Designing an antibody Fv against a CspA family cold shock protein

The target is a CspA family cold shock protein from Rhizobiaceae.

Target sequence: MPTGKVKWFSVSKGYGFIKPDDGSPDIFLHLSKVQEAKLPTLEAGTTLQYSIGSRNGKAFAEGLSIVAKPATSDRSGSDFETEFEKEWGLRRR

Starting Fv, numbered sequentially along each chain: VH: QITLKESGPTLVKPTQTLTLTCTFSGFSPNLKLVLDSWIRQPPGKALEWLALIFDEDHKINNPSLKSRLTVTKDTSKNQVVLTMTNMDPVDTATYYCAREAFTSIDVYWGQGTLVTVSS VL: DIQMTQSPSSLSTSVGDRVTITCRASQGLPVLAAWYQQKPGKAPKLLIYETSKLQSGVASRFSGSGSGTDFTFTISSLQPEDVATYFCQQNFYYPWTFGQGTKLEIK

Co-folded model of the target and the binder:
């Protein structure tokens, strides 16, 4: 199964991208697939394992699981649920 | 009844920078995630996908033209802009913009604009 | 990049004939995104999507089939208005790519 790192993910936009570890082009990640996997919002640098699905011919990541969290950072929260609340609390201005 | 129109110069000299604007009018309020594209077609040749634009911050450029392409999207103006540097006669083509929703099969094309690169 | 190779490059046949055009992808696809019709000076028109599904408003004489790397486009009975260039498209791998086209003419 492919692995890659979350490049970025936005709850307000409802999507993000994974940068595959094998150097192939970024793959689309929809919020609905994060919710189906019962994951919190995803911090950039999180390593995911995933399958590549197709919708309307277009590729997207599905079957997500977290393999590794990003390297230690200076962020106060290491809890994905805390990051999730911050991002969701900052909805569109 | 979404309509798309490409605008910009139709004649460019070699080494110049091309700027094309795609303007969208008419819309469906039910489109949640739209994808905008720039595509070109040299005379008598295959279509080539240049760029895919998800939003103002996120785009995927064709790697073969990566360093030459800049795309911007301004949702407040309903516009997507292609900038392509160092034009060469091989870049002579009809340039199209297109819009589709990620979750829909409908694809809307502009009429196209022929750009000729010549001394 | 994924190469989309069409055969034949051109075809000249008679009104009422069955027309078959093939498209081969250099890697397997879950579906073929589209078959397009393009007339001179016009933007492409979508005929078939997701391998075999007919776009709304498109005549039922057009059809598509295939899987993996091999896809087929068929016109069951050629009409005069079908003179055009036809091409396939994949949108699964970036960059999205098109077949080189098949020019269809009437004898």
């Amino acid at each position: 199964m492919p692995t890659g790192k979350v490049k970025w993910f936005s709850v307000s936009k409802g999507y993000g991208f994974i940068k595959p570890d094998d150097g192939s082009p970024d793959i689309f990640l929809h919020l609905s697939k994060v919710q189906e996997a019962k994951l919190p919002t995803l911090e950039a640098g999180t390593t995911l394992q995933y399958s590549i699905g197709s919708r309307n011919g277009k590729a997207f990541a599905e079957g997500l699981s977290i393999v590794a969290k990003p390297a230690t950072s200076d962020r106060s929260g290491s809890d994905f649920e805390t990051e999730f609340e911050k991002e969701w609390g900052l909805r569109r201005r | 009844q979404i309509t798309l129109k490409e605008s910009g110069p139709t004649l460019v000299k070699p080494t110049q920078t091309l700027t094309l604007t795609c303007t969208f009018s008419g819309f469906s309020p039910n489109l949640k995630l739209v994808l905008d594209s720039w595509i070109r077609q040299p005379p008598g040749k295959a279509l080539e996908w240049l760029a895919l634009i998800f939003d103002e911050d996120h785009k995927i450029n064709n790697p073969s033209l990566k360093s030459r392409l800049t795309v911007t999207k301004d949702t407040s103006k309903n516009q997507v802009v292609l900038t392509m540097t160092n034009m060469d006669p091989v870049d002579t083509a009809t340039y199209y913009c297109a819009r589709e929703a990620f979750t829909s099969i409908d694809v809307y094309w502009g009429q196209g604009t022929l750009v000729t690169v010549s001394s | 990049d994924i190469q989309m190779t069409q055969s034949p490059s051109s075809l000249s046949t008679s009104v009422g004939d069955r027309v078959t055009i093939t498209c081969r992808a250099s890697q397997g696809l879950p579906v073929l995104a589209a078959w397009y019709q393009q007339k001179p000076g016009k933007a492409p028109k979508l005929l078939i999507y997701e391998t075999s599904k007919l776009q709304s408003g498109v005549a039922s004489r057009f059809s598509g089939s295939g899987s993996g790397t091999d896809f087929t486009f068929t016109i069951s009975s050629l009409q005069p208005e079908d003179v055009a260039t036809y091409f396939c498209q994949q949108n699964f791998y970036y960059p999205w790519t098109f077949g080189q086209g098949t020019k269809l003419e009437i004898k």

All structures and outcomes here are computed predictions, and none has been checked at the bench.

Round 1. The first swaps are VH T103F/I105P. Thr103 makes a backbone hydrogen bond to target Asn56, which Ile105 only grazes. This form is predicted to grip the target far more tightly and becomes the running best. Phe103 rests against target Phe28, His30, Arg55 and Phe60, with a backbone bond to Arg55. The ring probably covers an aromatic patch while proline may stiffen CDR-H3, but their shares cannot be separated.

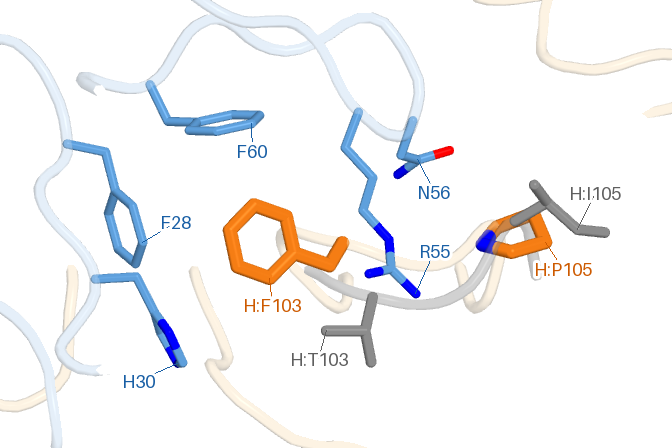
VH T103F/I105P near target Phe28, His30, Arg55 and Phe60, with old side chains gray, new ones orange and target residues blue. The close-ups each come from a single predicted structure, whose polar contacts are dashed; the description keeps to bonds found in a majority of the models.

Round 2. Next comes VH H58D/F102Y. In the running best, His58 touches target Lys7, Trp8, Phe17 and Asp26, and Phe102 lies against target Phe28 and Lys58. The modelled binder now binds much less readily. Asp58 keeps target Trp8 and bonds to Lys13 and Tyr15 but gives up its other partners, while Tyr102 gains a hydrogen bond to the target Ala59 backbone and loses one to Asn56. Aspartate may sit poorly near the target's acidic Asp26, though either swap could be responsible.

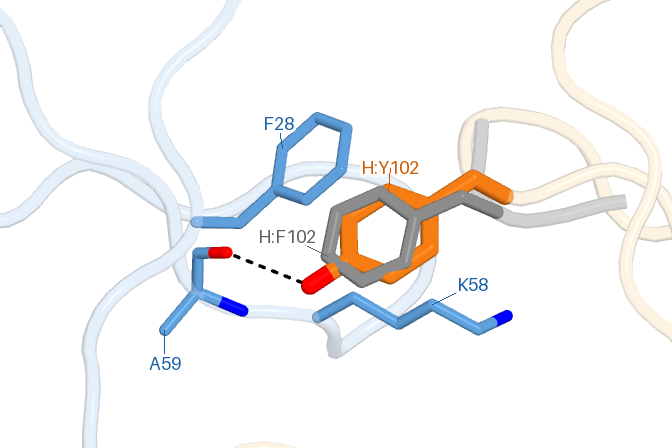
VH F102Y beside target Phe28, Lys58 and Ala59.

Round 3. VH F102M replaces a residue that contacts target Phe28 and Lys58 and makes backbone hydrogen bonds to Asn56 and Lys58. With it, the predicted grip is worse. Met102 keeps the packing but neither bond, so a flexible chain may brace the loop less well than a phenyl ring.

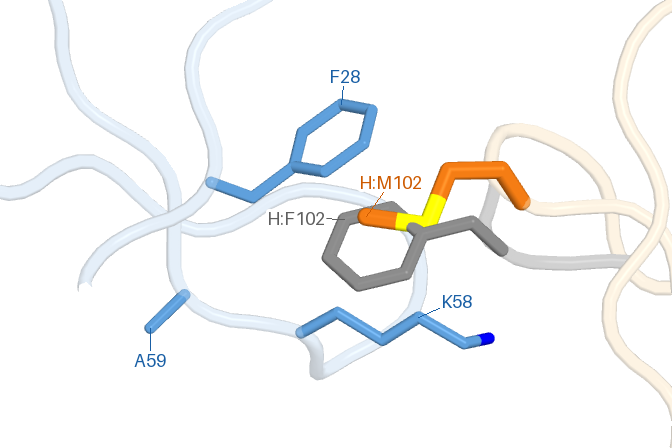
VH F102M beside target Phe28, Lys58 and Ala59.

Round 4. VH F103Q is paired with VL V31H. Phe103 covers target Phe28, His30, Arg55 and Phe60, while Val31 brushes target Ser54 and Gly57. In silico, affinity declines sharply relative to the running best. Gln103 offers only a backbone bond to target Asn56, and His31 leans on target Ser54. Lost aromatic packing is the likelier cause, though it is not isolated here.

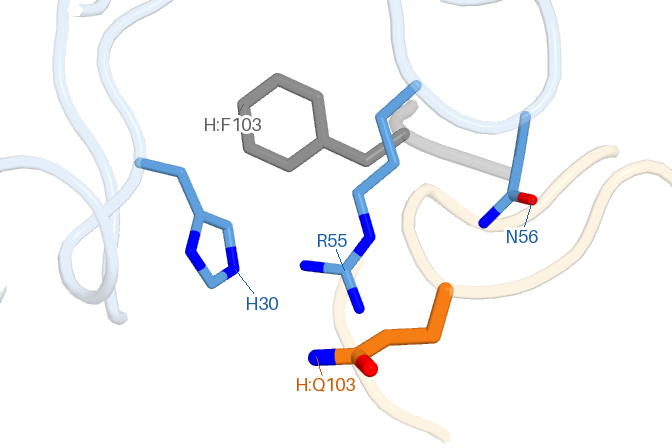
VH F103Q near target His30, Arg55 and Asn56, with the old binder superposed on the new pose.

Round 5. In VH E56A/F102Y, the outgoing Glu56 touches target Trp8 and forms a salt bridge with Lys13, and Phe102 meets target Phe28 and Lys58. The computed grip tightens, and both swaps carry forward. Ala56 nestles against target Trp8, Lys13 and Tyr15, with a backbone bond to Tyr15. Tyr102 keeps the old contacts and adds a hydrogen bond to the target Ala59 backbone. Either could help, and the result points suspicion in round 2 toward H58D.

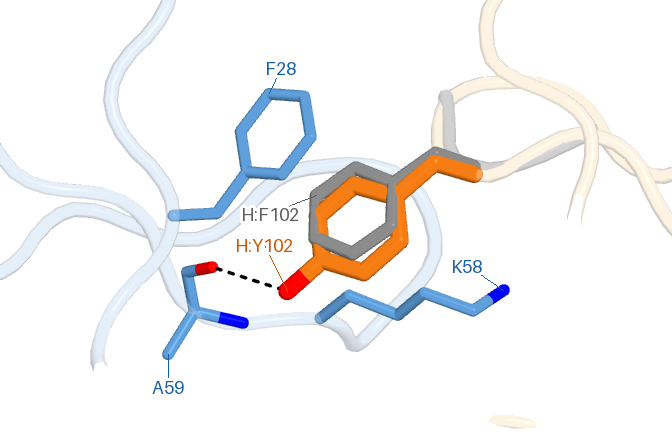
VH F102Y with target Phe28, Lys58 and Ala59.

Round 6. VH H58L/Y102F changes the histidine bonded to target Trp8 and Asp26 and the tyrosine bonded to target Ala59. This form is expected to grip far less tightly. No reliable pose emerges, so blaming the lost hydrogen-bonding groups is only a chemical guess.

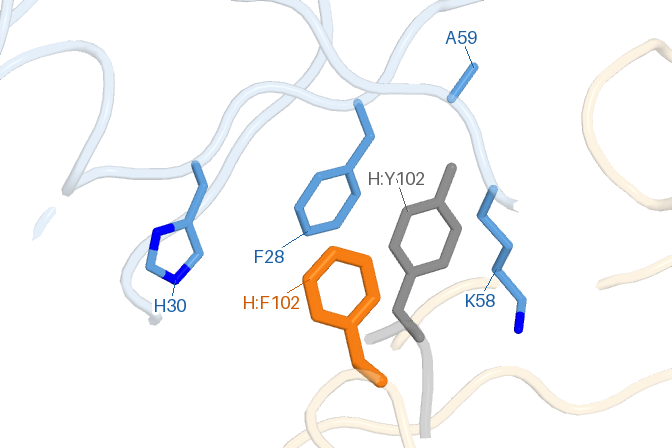
VH Y102F, overlaid on the earlier design's pose, near target Phe28, His30, Lys58 and Ala59.

Round 7. VH A56P alters the residue next to target Trp8, Lys13 and Tyr15. The binder is now predicted to bind less readily. Pro56 holds no lasting contact, and the backbone bond to target Tyr15 is gone. Proline lacks an amide hydrogen and restricts the backbone, either of which could upset this part of CDR-H2.

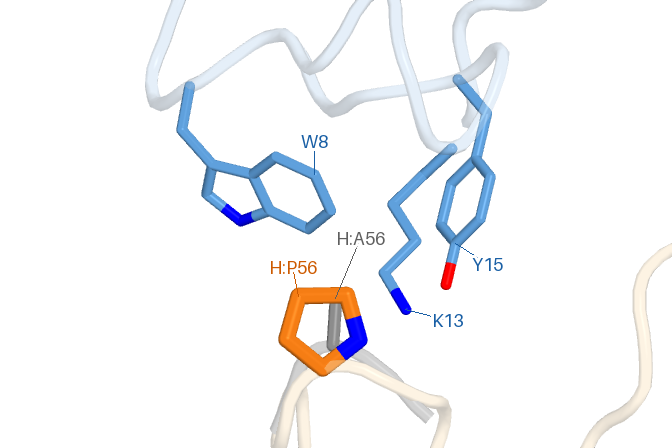
VH A56P beside target Trp8, Lys13 and Tyr15.

Round 8. The swaps are VH Y102Q/P105L. Tyr102 engages target Phe28, Asn56, Lys58 and Ala59, whereas Pro105 hardly reaches target Asn56. With these, the modelled binder grips much worse. Its placement is too uncertain to read contacts from, but losing both a ring and a proline could leave CDR-H3 poorly organized.

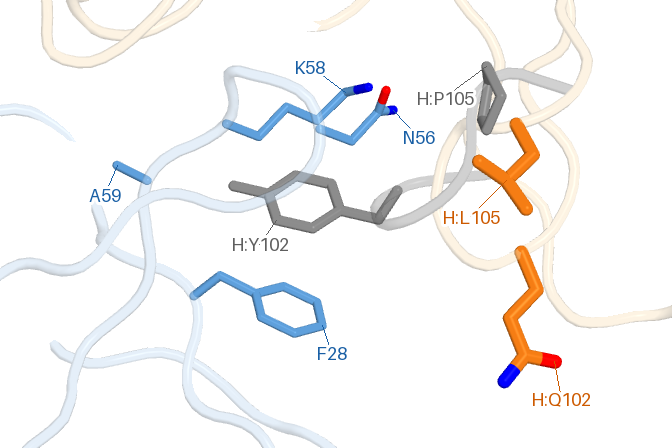
VH Y102Q/P105L, overlaid on the earlier design's pose, near target Phe28, Asn56, Lys58 and Ala59.

Round 9. VH L35N/F54P replaces a leucine that skims target Lys58 and a ring set against target Tyr15, Phe17 and Phe28. Computed affinity falls far below the running best. The model settles on no trustworthy arrangement. Removing Phe54 from three aromatic partners is plausibly costly, though either swap might also distort the binder.

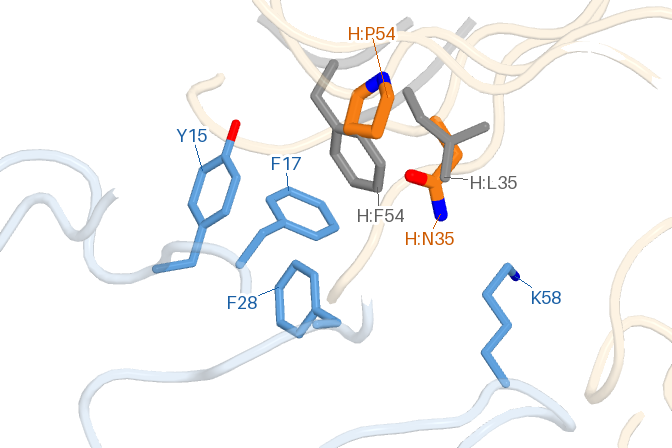
VH L35N/F54P, overlaid on the earlier design's pose, near target Tyr15, Phe17, Phe28 and Lys58.

Round 10. VH H58M comes alone. His58 contacts target Lys7, Trp8, Phe17 and Asp26, hydrogen bonding to Trp8 and Asp26. The predicted grip loosens greatly. Met58 reaches only target Phe17 and Asp26 and makes neither bond, while VH Ala56 loses much of its own contact. Histidine's polar ring appears to anchor the surrounding loop.

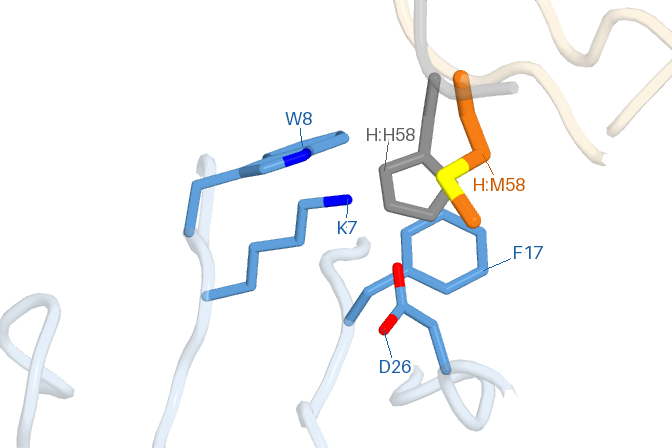
VH H58M among target Lys7, Trp8, Phe17 and Asp26.

Round 11. VH F54W/H58D changes the ring on target Tyr15, Phe17 and Phe28, along with the histidine linking target Trp8 and Asp26. This form grips far less tightly in the model. Trp54 misses target Phe28, Asp58 takes the same partners as in round 2, and VH Ala56 again loses contacts. A salt bridge to target Lys13 seems a poor substitute for histidine's network, although the bulkier Trp54 may also hurt.

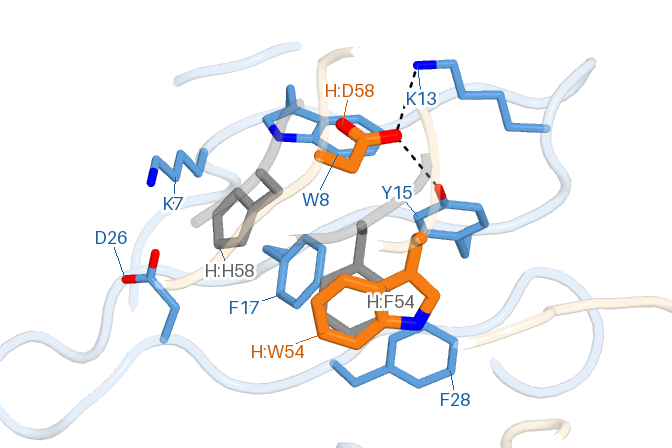
VH F54W/H58D with target Trp8, Lys13, Tyr15, Phe17, Asp26 and Phe28.

Round 12. In VH L31I/Y102W, Leu31 has no consistent partner, and Tyr102 sits on target Phe28 and Lys58 while bonding to Ala59. The binder is now expected to bind much less readily. Ile31 still has no partner. Trp102 spreads onto target Arg55 and Phe60 but drops the Ala59 bond, and VH Phe103 loses target Phe28 and Phe60. The neighboring rings may be competing for one surface.

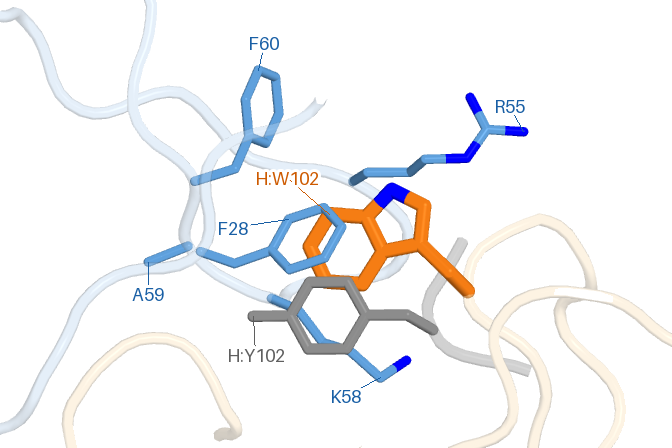
VH Y102W near target Phe28, Arg55, Lys58, Ala59 and Phe60.

Round 13. VH Y102F comes with VL F92Y. Tyr102 bonds to target Asn56, Lys58 and Ala59, while Phe92 lies on target Ile52, Ser54, Gly57 and Ala59 and shares a backbone bond with Gly57. With this pair, the computed grip is far worse. Both new rings keep most of the packing, but all those hydrogen bonds vanish, so either site could explain the drop.

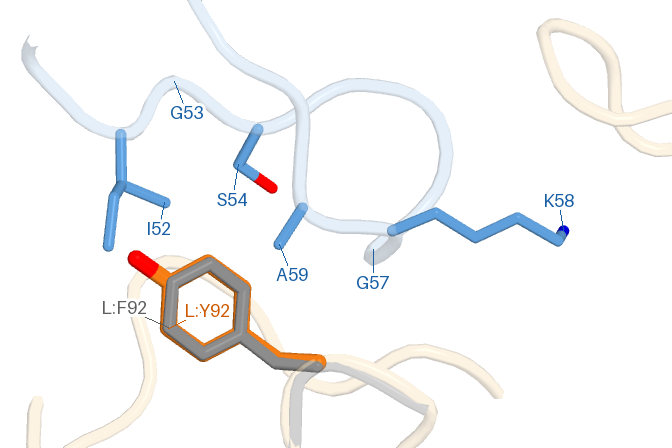
VL F92Y near target Ile52, Ser54, Gly57 and Ala59, with the old binder superposed on the new pose.

Round 14. The swaps are VL E50Q/W96E. Glu50 hydrogen bonds to the target Asn56 backbone, and Trp96 flanks target Lys58. In silico, affinity drops steeply against the running best. Gln50 still touches target Asn56 but without the bond, and Glu96 trades packing for a salt bridge to target Lys58. That charge pair apparently cannot repay the combined losses.

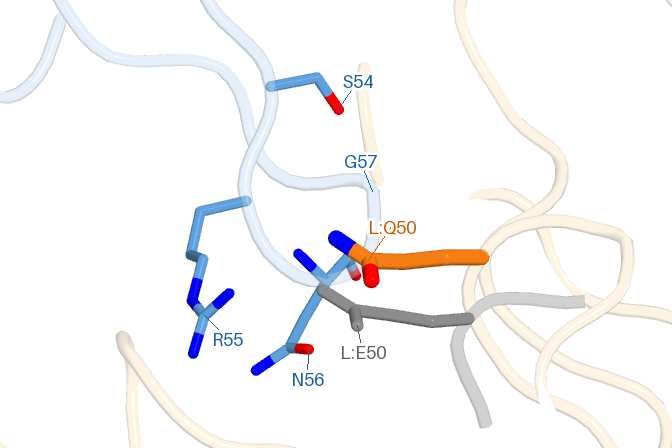
VL E50Q beside target Ser54, Arg55, Asn56 and Gly57.

Round 15. VH F103N changes only the ring facing target Phe28, His30, Arg55 and Phe60. The modelled grip loosens markedly. Asn103 merely skirts target Arg55 and Asn56, and VH Tyr102 loses its backbone bond to target Lys58. Since VH Pro105 is still present, this supports a major role for the Phe103 ring itself.

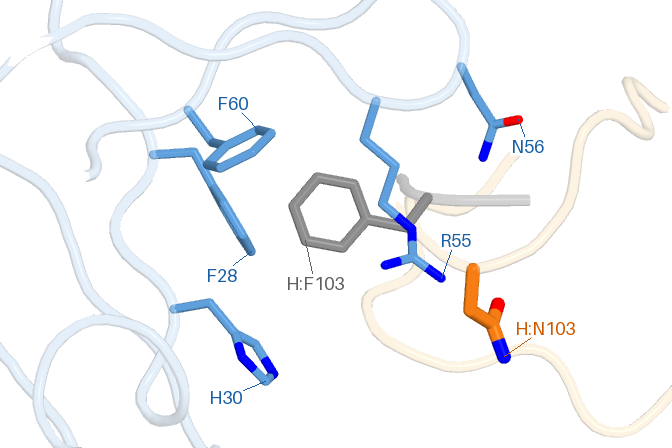
VH F103N near target Phe28, His30, Arg55, Asn56 and Phe60.

Round 16. VL F92Y now appears alone, at the residue lying on target Ile52, Ser54, Gly57 and Ala59. This form is predicted to grip far less tightly. Tyr92 loses target Gly57, backbone bond included, and VH Leu33, Phe54 and Ala56 also shed contacts. The added hydroxyl may not fit, shifting the whole Fv. This swap could by itself account for round 13.

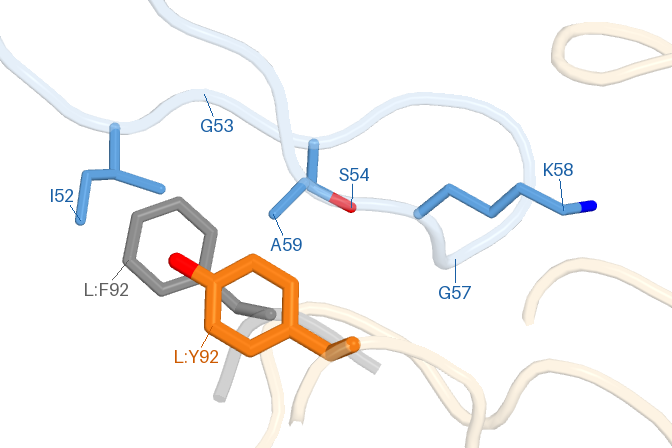
VL F92Y beside target Ile52, Ser54, Gly57 and Ala59.

Round 17. VH Y102W on its own replaces the tyrosine touching target Phe28, Lys58 and Ala59. In the model, the binder now binds less readily. Trp102 again reaches target Arg55 and Phe60 as VH Phe103 loses target Phe28 and Phe60, which fits the crowding idea. The decline is smaller than in round 12, suggesting that VH L31I had a cost that direct contacts do not explain.

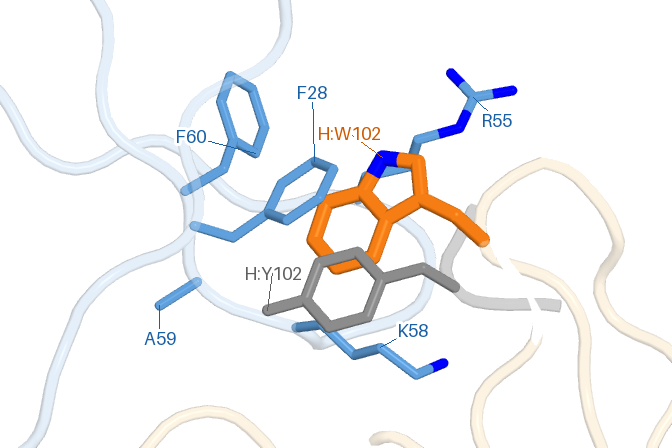
VH Y102W with target Phe28, Arg55, Lys58, Ala59 and Phe60.

Round 18. VH A56S changes the alanine tucked against target Trp8, Lys13 and Tyr15. With it, the binder is predicted to grip better, and the swap is kept. Ser56 preserves alanine's contacts and adds a hydrogen bond to target Tyr15, although VH Phe103 slips off target His30. The hydroxyl probably gains a partner while adding little bulk.

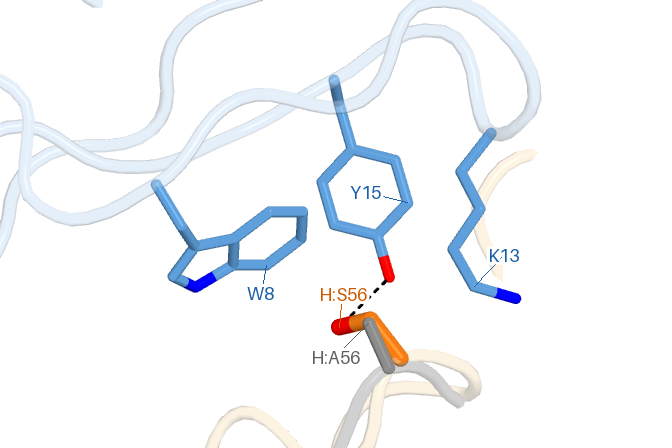
VH A56S beside target Trp8, Lys13 and Tyr15.

The best design overall comes from round 18. It carries VH E56S/F102Y/T103F/I105P with VL unchanged, and its predicted binding is far stronger than that of the start.

Final sequence: VH: QITLKESGPTLVKPTQTLTLTCTFSGFSPNLKLVLDSWIRQPPGKALEWLALIFDSDHKINNPSLKSRLTVTKDTSKNQVVLTMTNMDPVDTATYYCAREAYFSPDVYWGQGTLVTVSS VL: DIQMTQSPSSLSTSVGDRVTITCRASQGLPVLAAWYQQKPGKAPKLLIYETSKLQSGVASRFSGSGSGTDFTFTISSLQPEDVATYFCQQNFYYPWTFGQGTKLEIK

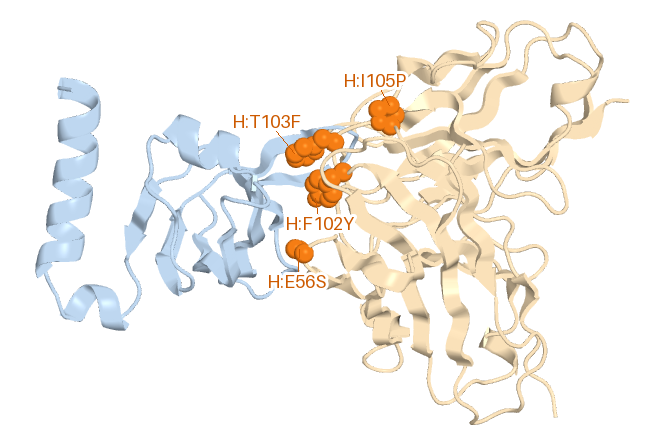
The final complex, with the target pale blue, the binder pale orange and the side chains that differ from the start as orange spheres.

The predictions favor a binder that covers the target's exposed aromatic residues with rings of fitting size. That means phenylalanine at VH 103 against target Phe28, Arg55 and Phe60, and histidine at VH 58 to combine packing with hydrogen bonds to target Trp8 and Asp26. VH 102 suits a six-membered ring against target Phe28 and Lys58; tyrosine adds a bond to target Ala59, though its advantage over phenylalanine is never isolated. VH 56 does best as a small serine bonded to target Tyr15, and VL 92 as phenylalanine beside target Ile52 and Gly57. VH Phe54, VH Pro105, VL Glu50 and VL Trp96 look worth keeping, but that evidence comes only from paired swaps.

The predictions disfavor polar amides at VH 103, methionine or tryptophan at VH 102, proline at VH 56, tyrosine at VL 92 and every tested replacement of VH His58. They also disfavor the variants that trade a well-packed ring for a salt bridge to one of the target's lysines.